A binding site in which oily side chains lie among charged and polar ones poses a double problem: a partner must cover the nonpolar surface without stranding polar groups away from water. The largely helical site on a DUF1311 domain-containing protein from Acinetobacter stercoris posed this problem for a 77-residue minibinder. All structures and binding effects described here were predicted by computation, not measured in a laboratory.

Target sequence: MAFCAVLSLFNTAYADSICDQIEELAGKIMFERQSGLPLNEAIKQSEIIKEKAQEISETNPQSSKMGLFVAKLSYDLTQEAYRQPFYDGENGKNLAVEKYRQDAKFMCMQDRSKE

Starting binder: MTKEEKLAEFKEKLGERFMARNRKENEERGIPSFAAIVSDPEYRKKFSPEEKKKALASVVESAINFMEVHAEMLKEQ

Computed backbone of the complex, before any changes:
């Protein structure tokens, strides 16, 4: 009872929009990997985020810095996803996606908790 | 209010505004739930390849929206 209530409050009070974004990017990346998308195509999304962050660097330098951080993580997540196993079965593909989402969010939350 | 409390409040408001913007845009465009598309193969089967591509593409657009909402909130301070 108390444990479940604490987790609920923790999720609400500790929500981090950057880590939610990272979880979504990780899910997309691994889903595409397991769907057969080549690495060179998967990298393009990281380039799009980076270009947007660069476009606003002079007018919105703090937002640009945050965007560059997200782009770097997207790039790293993409390269790591393509080092992990490819699965032929639907169940293996789904588990790979869910685990990658959870791992990415957990690592993001750990890193953010050190601030 | 401390600096730490002000930062936490800013991050919470950022998250709330960002999520609301994404939800509104997806609803207006009829974009399927991204989380359901990637997690649930039975839900995934309901949608055309084009609809699935839109749901996946919306994740990148969400990252761009996040930067825009952040910039807007900084200007309001």
């Amino acid at each position: 009872m108390a444990f479940c209530a604490v987790l609920s409050l923790f999720n609400t009070a500790y929500a981090d929009s950057i880590c939610d974004q990272i979880e979504e990017l990780a899910g997309k990346i691994m889903f595409e990997r397991q769907s057969g998308l080549p690495l060179n195509e998967a990298i393009k999304q990281s380039e799009i985020i980076k270009e947007k962050a660069q476009e606003i660097s002079e007018t919105n330098p703090q937002s640009s810095k945050m965007g560059l951080f997200v782009a770097k993580l997207s790039y790293d997540l993409t390269q790591e996803a393509y080092r992990q196993p490819f699965y032929d079965g639907e169940n293996g593909k789904n588990l790979a996606v869910e685990k990658y989402r959870q791992d990415a969010k957990f690592m993001c939350m750990q890193d953010r908790s050190k601030e | 209010m401390t600096k730490e409390e002000k930062l936490a409040e800013f991050k919470e408001k950022l998250g709330e505004r960002f999520m609301a913007r994404n939800r509104k845009e997806n609803e207006e465009r009829g974009i399927p739930s991204f989380a359901a598309i990637v997690s649930d193969p039975e839900y995934r089967k309901k949608f055309s390849p084009e609809e699935k591509k839109k749901a996946l593409a919306s994740v990148v657009e969400s990252a761009i929206n996040f930067m825009e909402v952040h910039a807007e909130m900084l200007k309001e301070q």

Substitutions always refer to the binder, and the starting design served as the first running best.

## Candidate 1

L14V/F18Q/R44K/E68Q altered L14, which had no steady contact, and F18, which grazed target S17 and Q21. R44 had engaged target F31, E90 and N94, and E68 had formed a salt bridge with target K52. The variant was predicted to bind more weakly than the running best. K44 kept the arginine's partners, whereas neutral Q68 lost the salt bridge, a plausible but unisolated cause.

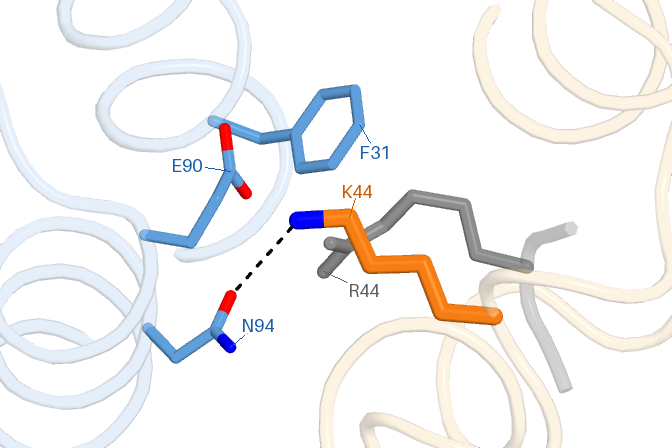
R44K beside target F31, E90 and N94, with the old side chain gray, the new one orange and target residues blue. Each close-up shows one of several predicted models, with close polar atoms joined by dashes; only those that persist from model to model count as bonds in the text.

## Candidate 2

L14F/V59P/F66L/A71F changed the free L14 and three residues of the fourth helix. V59 had rested on target E24, L25 and K28, F66 on target S17, I18 and M66, and A71 against target N60 and S63. With these substitutions, the binder was expected to bind far worse. No reliable complex emerged. Proline lacks a backbone NH and may have disrupted the helix, although the other changes could also have contributed.

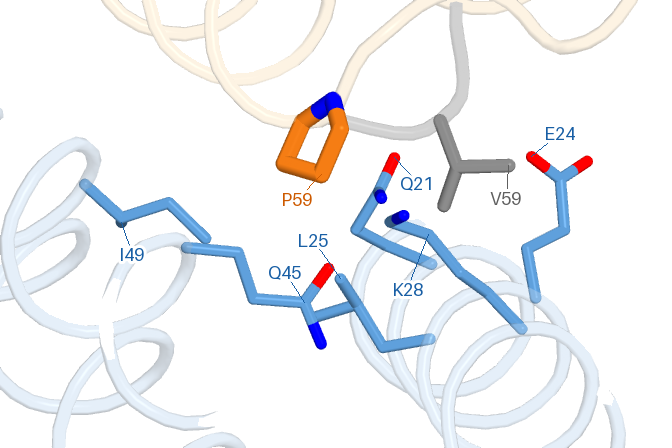
V59P, laid onto the earlier design's pose, with target E24, L25 and K28.

## Candidate 3

S39I/P41K replaced a serine hydrogen-bonded to target E98 and a proline lying against target E90 and N94. In the model, the binder held the target about as firmly as before. Both new side chains only brushed the surface, suggesting that the original contacts were worth little. The starting design was retained.

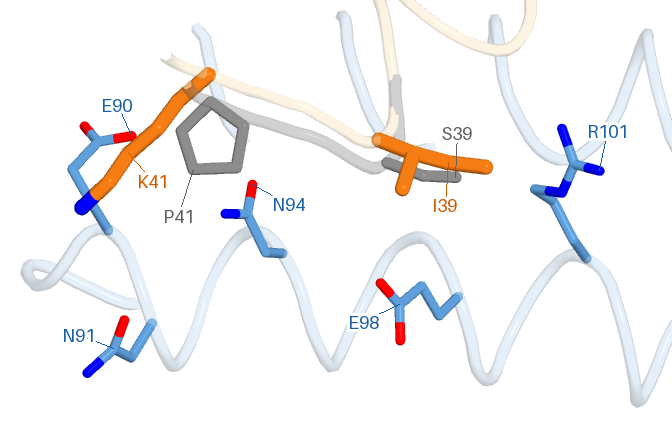
S39I and P41K near target E90, N94 and E98.

## Candidate 4

S62Q/M67V changed S62, which skimmed target Q21 and E24, and M67, which lay among target K52, A53, I56 and G67. Predicted engagement was impaired. Q62 hydrogen-bonded to target K28 and the Q21 backbone, and V67 met target I56, G67 and V70. However, the binder shifted, and its V38 and R44 left target F31. The new bonds may not have repaid that displacement.

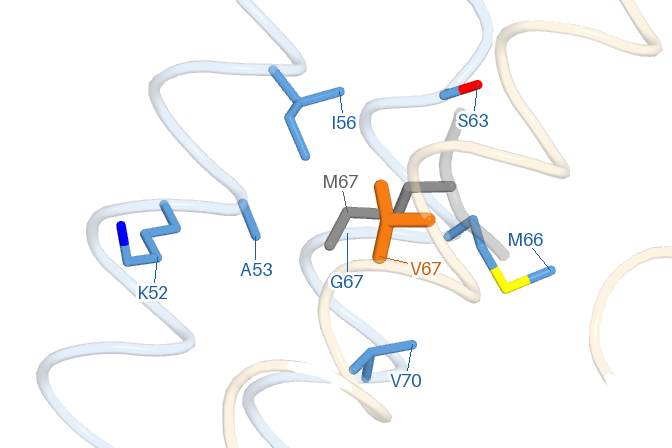
M67V among target I56, G67 and V70.

## Candidate 5

S62A/M67A trimmed the same lightly engaged serine and well-packed methionine to methyl groups. The pair amounted to a large loss in computed binding. A62 still grazed target Q21, but A67 scarcely reached target I56, S63 and G67. Leaving that largely nonpolar hollow unfilled was the likelier cost.

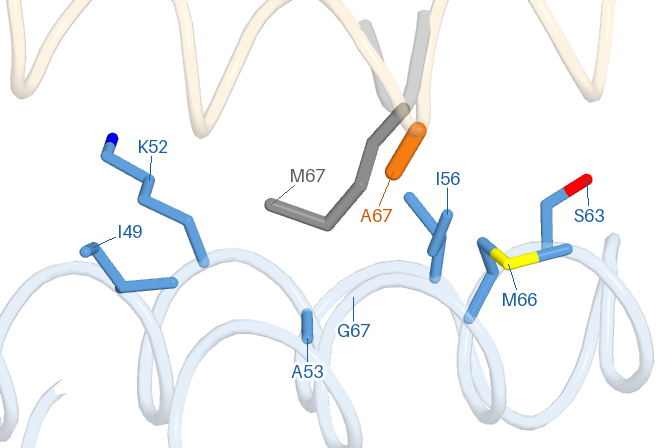
M67A facing target I56, S63 and G67.

## Candidate 6

F66Y/M67I added a hydroxyl to the ring lying on target S17, I18 and M66, and put a branched side chain in place of the methionine beside target I56 and G67. This variant was predicted to bind more strongly, and it became the running best. Y66 kept the ring's packing, added target Q21, and hydrogen-bonded to target S17 and the I18 backbone. I67 met target I56, G67 and V70, as valine had, but with one more carbon. Polar anchoring and snug filling could both have helped.

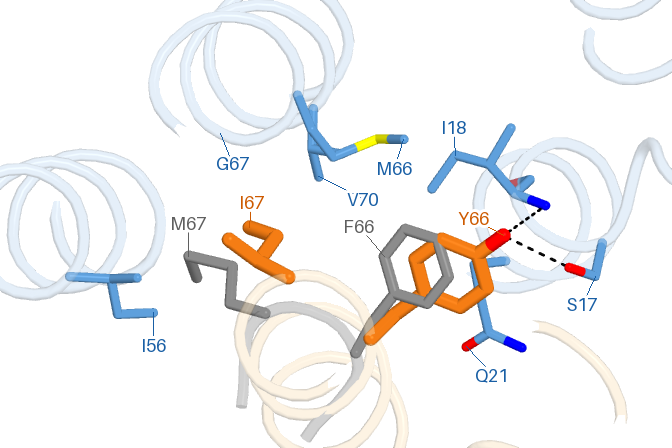
F66Y and M67I with target S17, I18, I56 and V70.

## Candidate 7

L56W/V60W enlarged L56, which lay on target K28 and F31, and V60, which lay on target K28, Q45 and I49. The model indicated much worse binding and could not place the binder with confidence. Two rigid indoles, one helical turn apart, probably demanded more room than the surface offered.

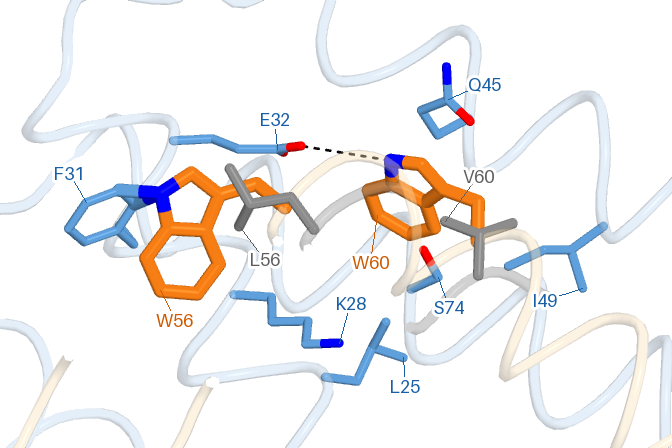
L56W and V60W with target K28, F31, Q45 and I49.

## Candidate 8

K11D/L56S reversed the charge of a first-helix lysine near target R112 and shortened the leucine on target K28 and F31. The binder held the target more firmly in the prediction, and both substitutions were carried forward. D11 touched target Y14 and hydrogen-bonded to S17, while S56 stayed against target F31 and bonded to E32. Binder L7 also settled on target Y14. Relief of like-charge repulsion and the new hydrogen bonds apparently outweighed the loss of binder R44's salt bridge to target E90.

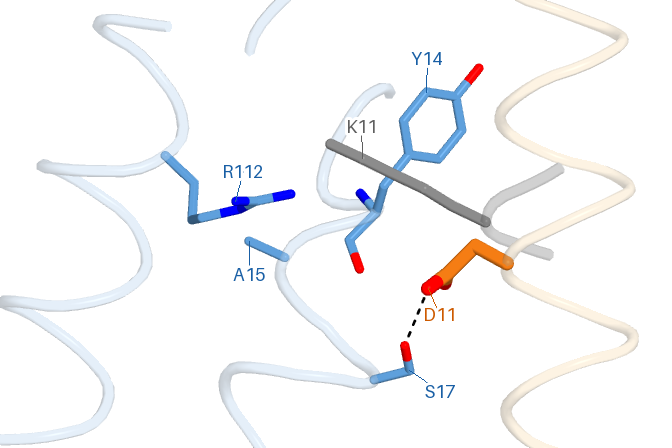
K11D near target Y14, S17 and R112.

## Candidate 9

V38L/K75N lengthened a second-helix valine resting on target V97 and R101, and replaced a lysine that skirted target T59, N60 and Q62. Engagement was predicted to be severely impaired. N75 bonded to target N60, but L38 lay on target E98 instead of the valine's partners, and binder V59 and V60 lost packing. The longer side chain may have pried neighboring contacts loose.

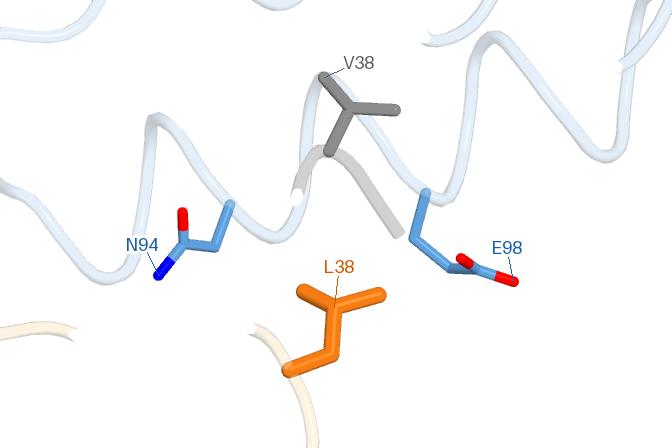
V38L, with the old binder laid onto the new pose, beside target N94 and E98.

## Candidate 10

L7V/K75R shortened the leucine on target Y14 and exchanged the loosely engaged lysine near target N60 for arginine. The computed result was a loss for binding. R75 hydrogen-bonded to target N60, while V7 made no steady contact. The new bond, presumably exposed to competing water, may have been worth less than the lost packing.

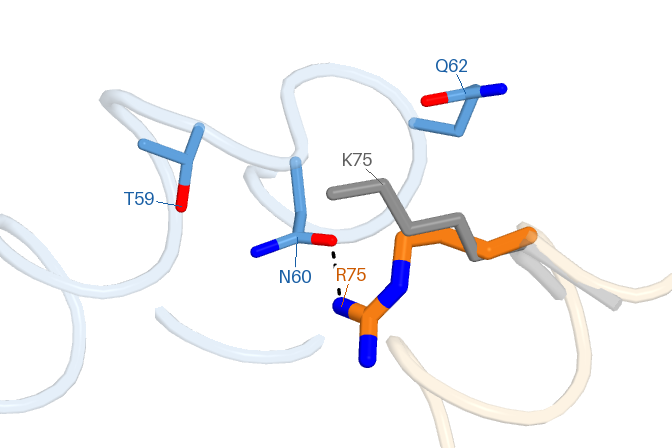
K75R near target T59, N60 and Q62.

## Candidate 11

A35L/R44K/A57V/Y66A changed two alanines that made only glancing contact, R44 on target N94, and the tyrosine anchored at target S17 and I18. The variant was expected to bind far more weakly than the running best. L35 gained packing on target E23, E24 and R101, and K44 touched target E90, but A66 retained only a trace of contact with target M66. Removing the ring and its hydrogen bonds together was the most plausible cause.

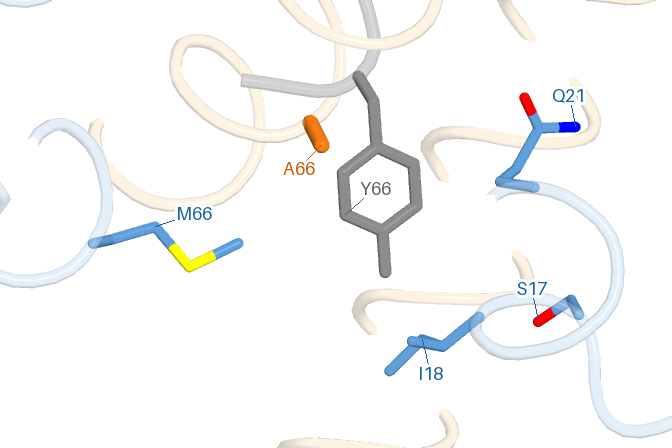
Y66A with target S17, I18, Q21 and M66.

## Candidate 12

F34L/K52M/S56I/V60A altered three binder residues that touched target F31, including the serine bonded to target E32, along with V60 on target K28 and Q45. With these changes, the binder was predicted to bind worse. The pose moved, and although L34, M52 and I56 all still met target F31, isoleucine could not hydrogen-bond to target E32. A60 lay against target Q45 and I48. The lost bond and the smaller side chains at 34 and 60 were all possible causes.

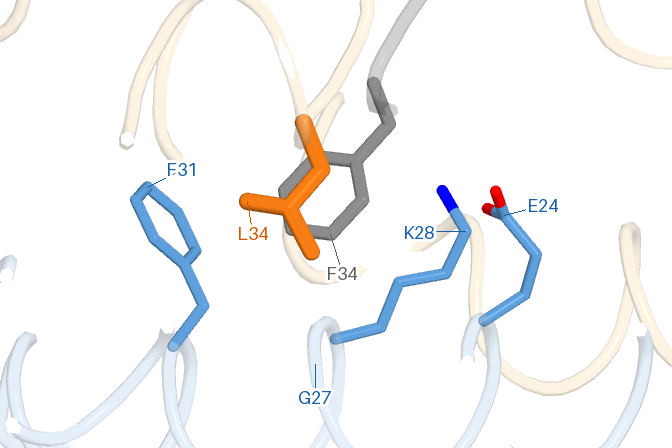
F34L beside target G27, K28 and F31.

## Candidate 13

A35H/S62Y/I67W/A71W introduced rings at the lightly engaged A35 and S62, at I67 among target I56, G67 and V70, and at A71 against target N60 and S63. The modelled binder held the target far less firmly, with no dependable pose. Crowding was the likely reason, since the fourth helix already lay close to the target at binder positions 67 and 71.

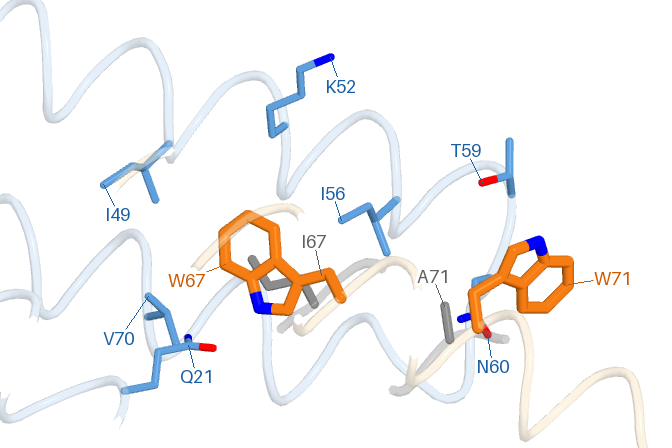
I67W and A71W with target I56, N60 and V70.

## Candidate 14

L7A/A8S/S62T/E68D changed L7 and A8, which respectively leaned on and grazed target Y14, S62 near target Q21, and E68 on target I56. Computed engagement was greatly impaired. T62 reached target L25 and bonded to K28, but A7, S8 and D68 had no steady partners, and binder S56 left target E32. These scattered losses probably outweighed the local gain.

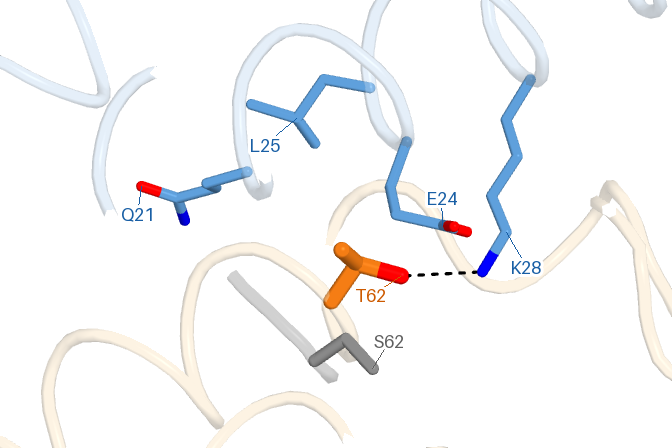
S62T among target Q21, E24, L25 and K28.

## Candidate 15

L7Y/A8D again changed the two binder residues next to target Y14. The prediction made this a loss for binding. Y7 packed on target A13 and Y14 and hydrogen-bonded to the backbone there, while D8 only brushed target R112. Farther away, binder H70 lost its bond to target S63. The contacts did not clearly explain the result.

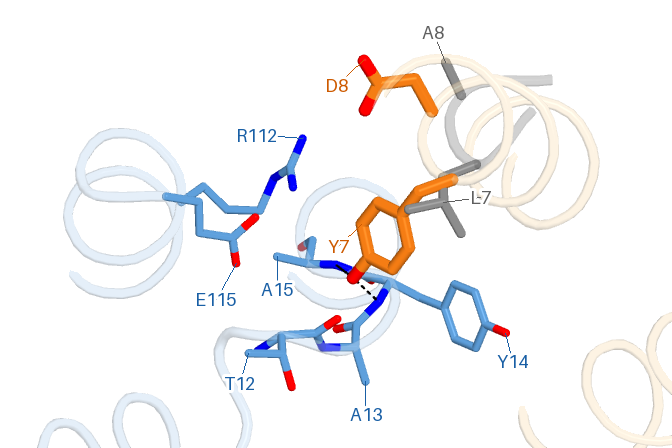
L7Y and A8D near target A13, Y14, A15 and R112.

## Candidate 16

F18H/M19R/I37L/V60K changed F18 on target Q21, the unengaged M19 and I37, and V60 on target K28 and Q45. The variant was predicted to bind more strongly and became the running best. H18 added a hydrogen bond to its packing on target Q21, and K60 stretched along target Q45, I48 and I49, while R19 and L37 stayed free. Lysine's methylene chain can cover nonpolar surface while its charge remains in water, which may have suited this spot, though no substitution was tested alone.

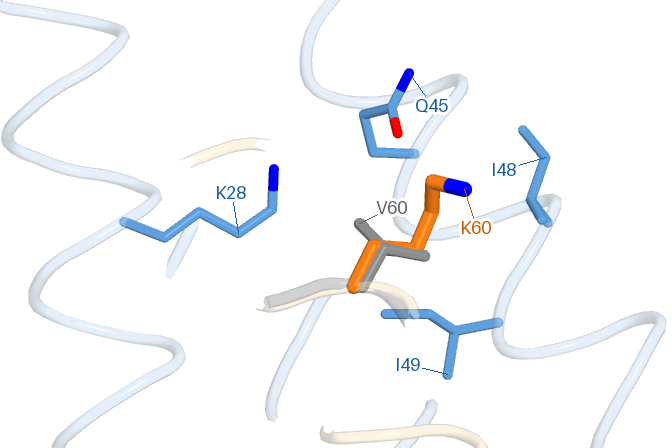
V60K with target K28, Q45, I48 and I49.

## Candidate 17

S56E/K60I replaced the serine bonded to target E32 and the lysine lying along target Q45, I48 and I49. The binder was expected to bind much worse. E56 put a negative charge beside target E32, and I60 touched target K28 and Q45 but missed I48 and I49. Repulsion in place of a hydrogen bond, together with shorter reach, offered a likely explanation.

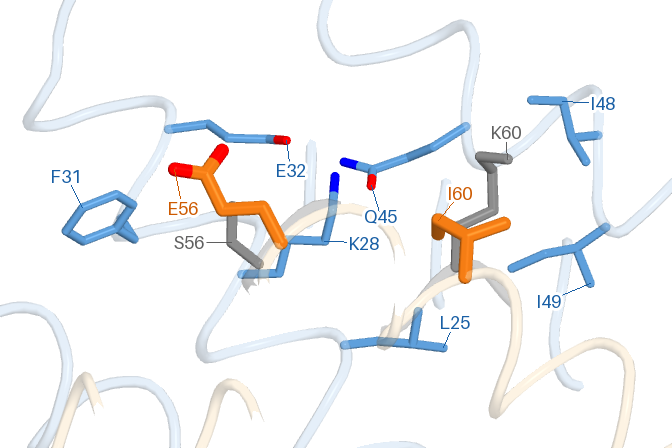
S56E and K60I with target K28, E32, Q45 and I48.

## Candidate 18

F34L/L74M changed the ring on target G27, K28 and F31 and the leucine on target Q62. In the model, the binder held the target less firmly. Both replacements kept their partners, and L34 added target V97, but binder H18, V38 and K52 lost packing. F34L had now appeared in two weaker candidates, hinting that a flat ring fitted better over the target's glycine.

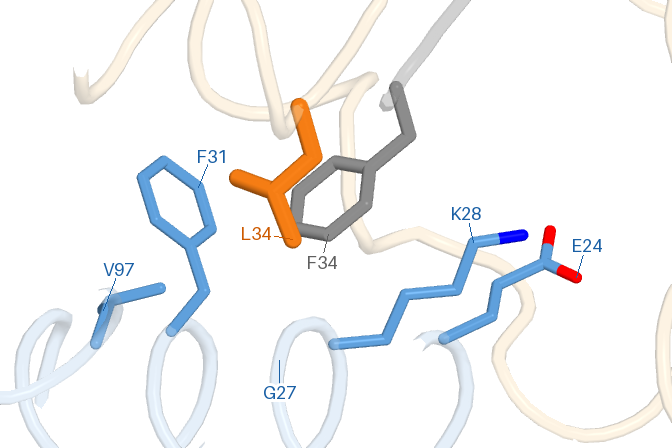
F34L with target G27, K28, F31 and V97.

## Candidate 19

G15F/V38A enlarged a glycine that grazed target S17 and trimmed the valine on target V97 and R101. Predicted engagement was sharply impaired. F15 packed on target S17 and D20, but A38 hardly reached the surface, and binder H18, K60 and I67 each lost some packing. Either the intruding ring or the vacated space could have unsettled the fit.

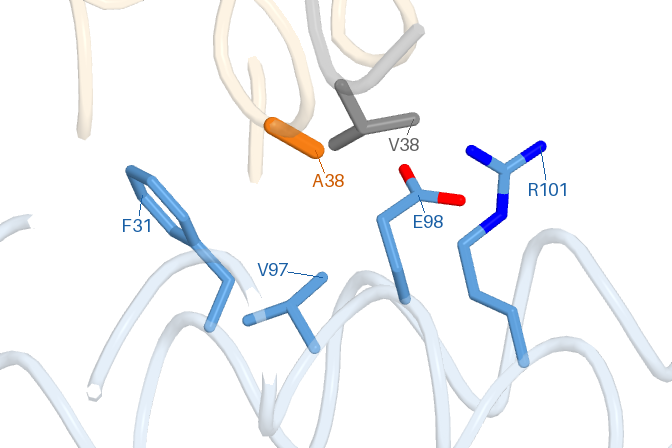
V38A near target V97, E98 and R101.

## What the target favored

The best design overall was candidate 16, carrying K11D/F18H/M19R/I37L/L56S/V60K/F66Y/M67I. It was predicted to bind far better than the starting design, and its modelled interface was confident.

Final binder: MTKEEKLAEFDEKLGERHRARNRKENEERGIPSFAALVSDPEYRKKFSPEEKKKASASVKESAINYIEVHAEMLKEQ

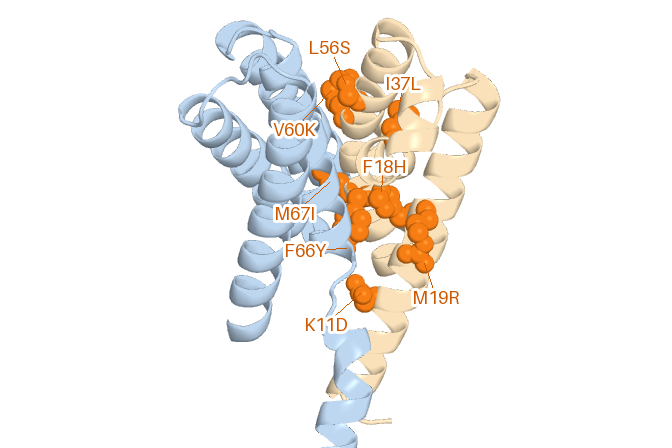
The final complex, with the target pale blue, the binder pale orange and side chains that differ from the start as orange spheres.

The predictions favored an interface carried by the binder's fourth helix, although substitutions always came in groups and individual roles remained inferences. Position 66 suited tyrosine, packing on the target while bonding to its S17 and I18, and position 67 suited a branched side chain of isoleucine's size against target I56, G67 and V70. Position 60 favored lysine's reach to target I48 and I49, and position 56 a small hydrogen-bond donor for target E32. V59, S62 and A71 were best left compact.

Outside that helix, the predictions favored aspartate at 11 and histidine at 18 as partners for target S17 and Q21, phenylalanine at 34 over target G27 and F31, and valine at 38 against target V97 and R101. They disfavored proline or tryptophan on the binding face of the fourth helix, alanine at 38, 66 or 67, negative charge beside target E32, and new hydrogen bonds gained at the expense of existing packing.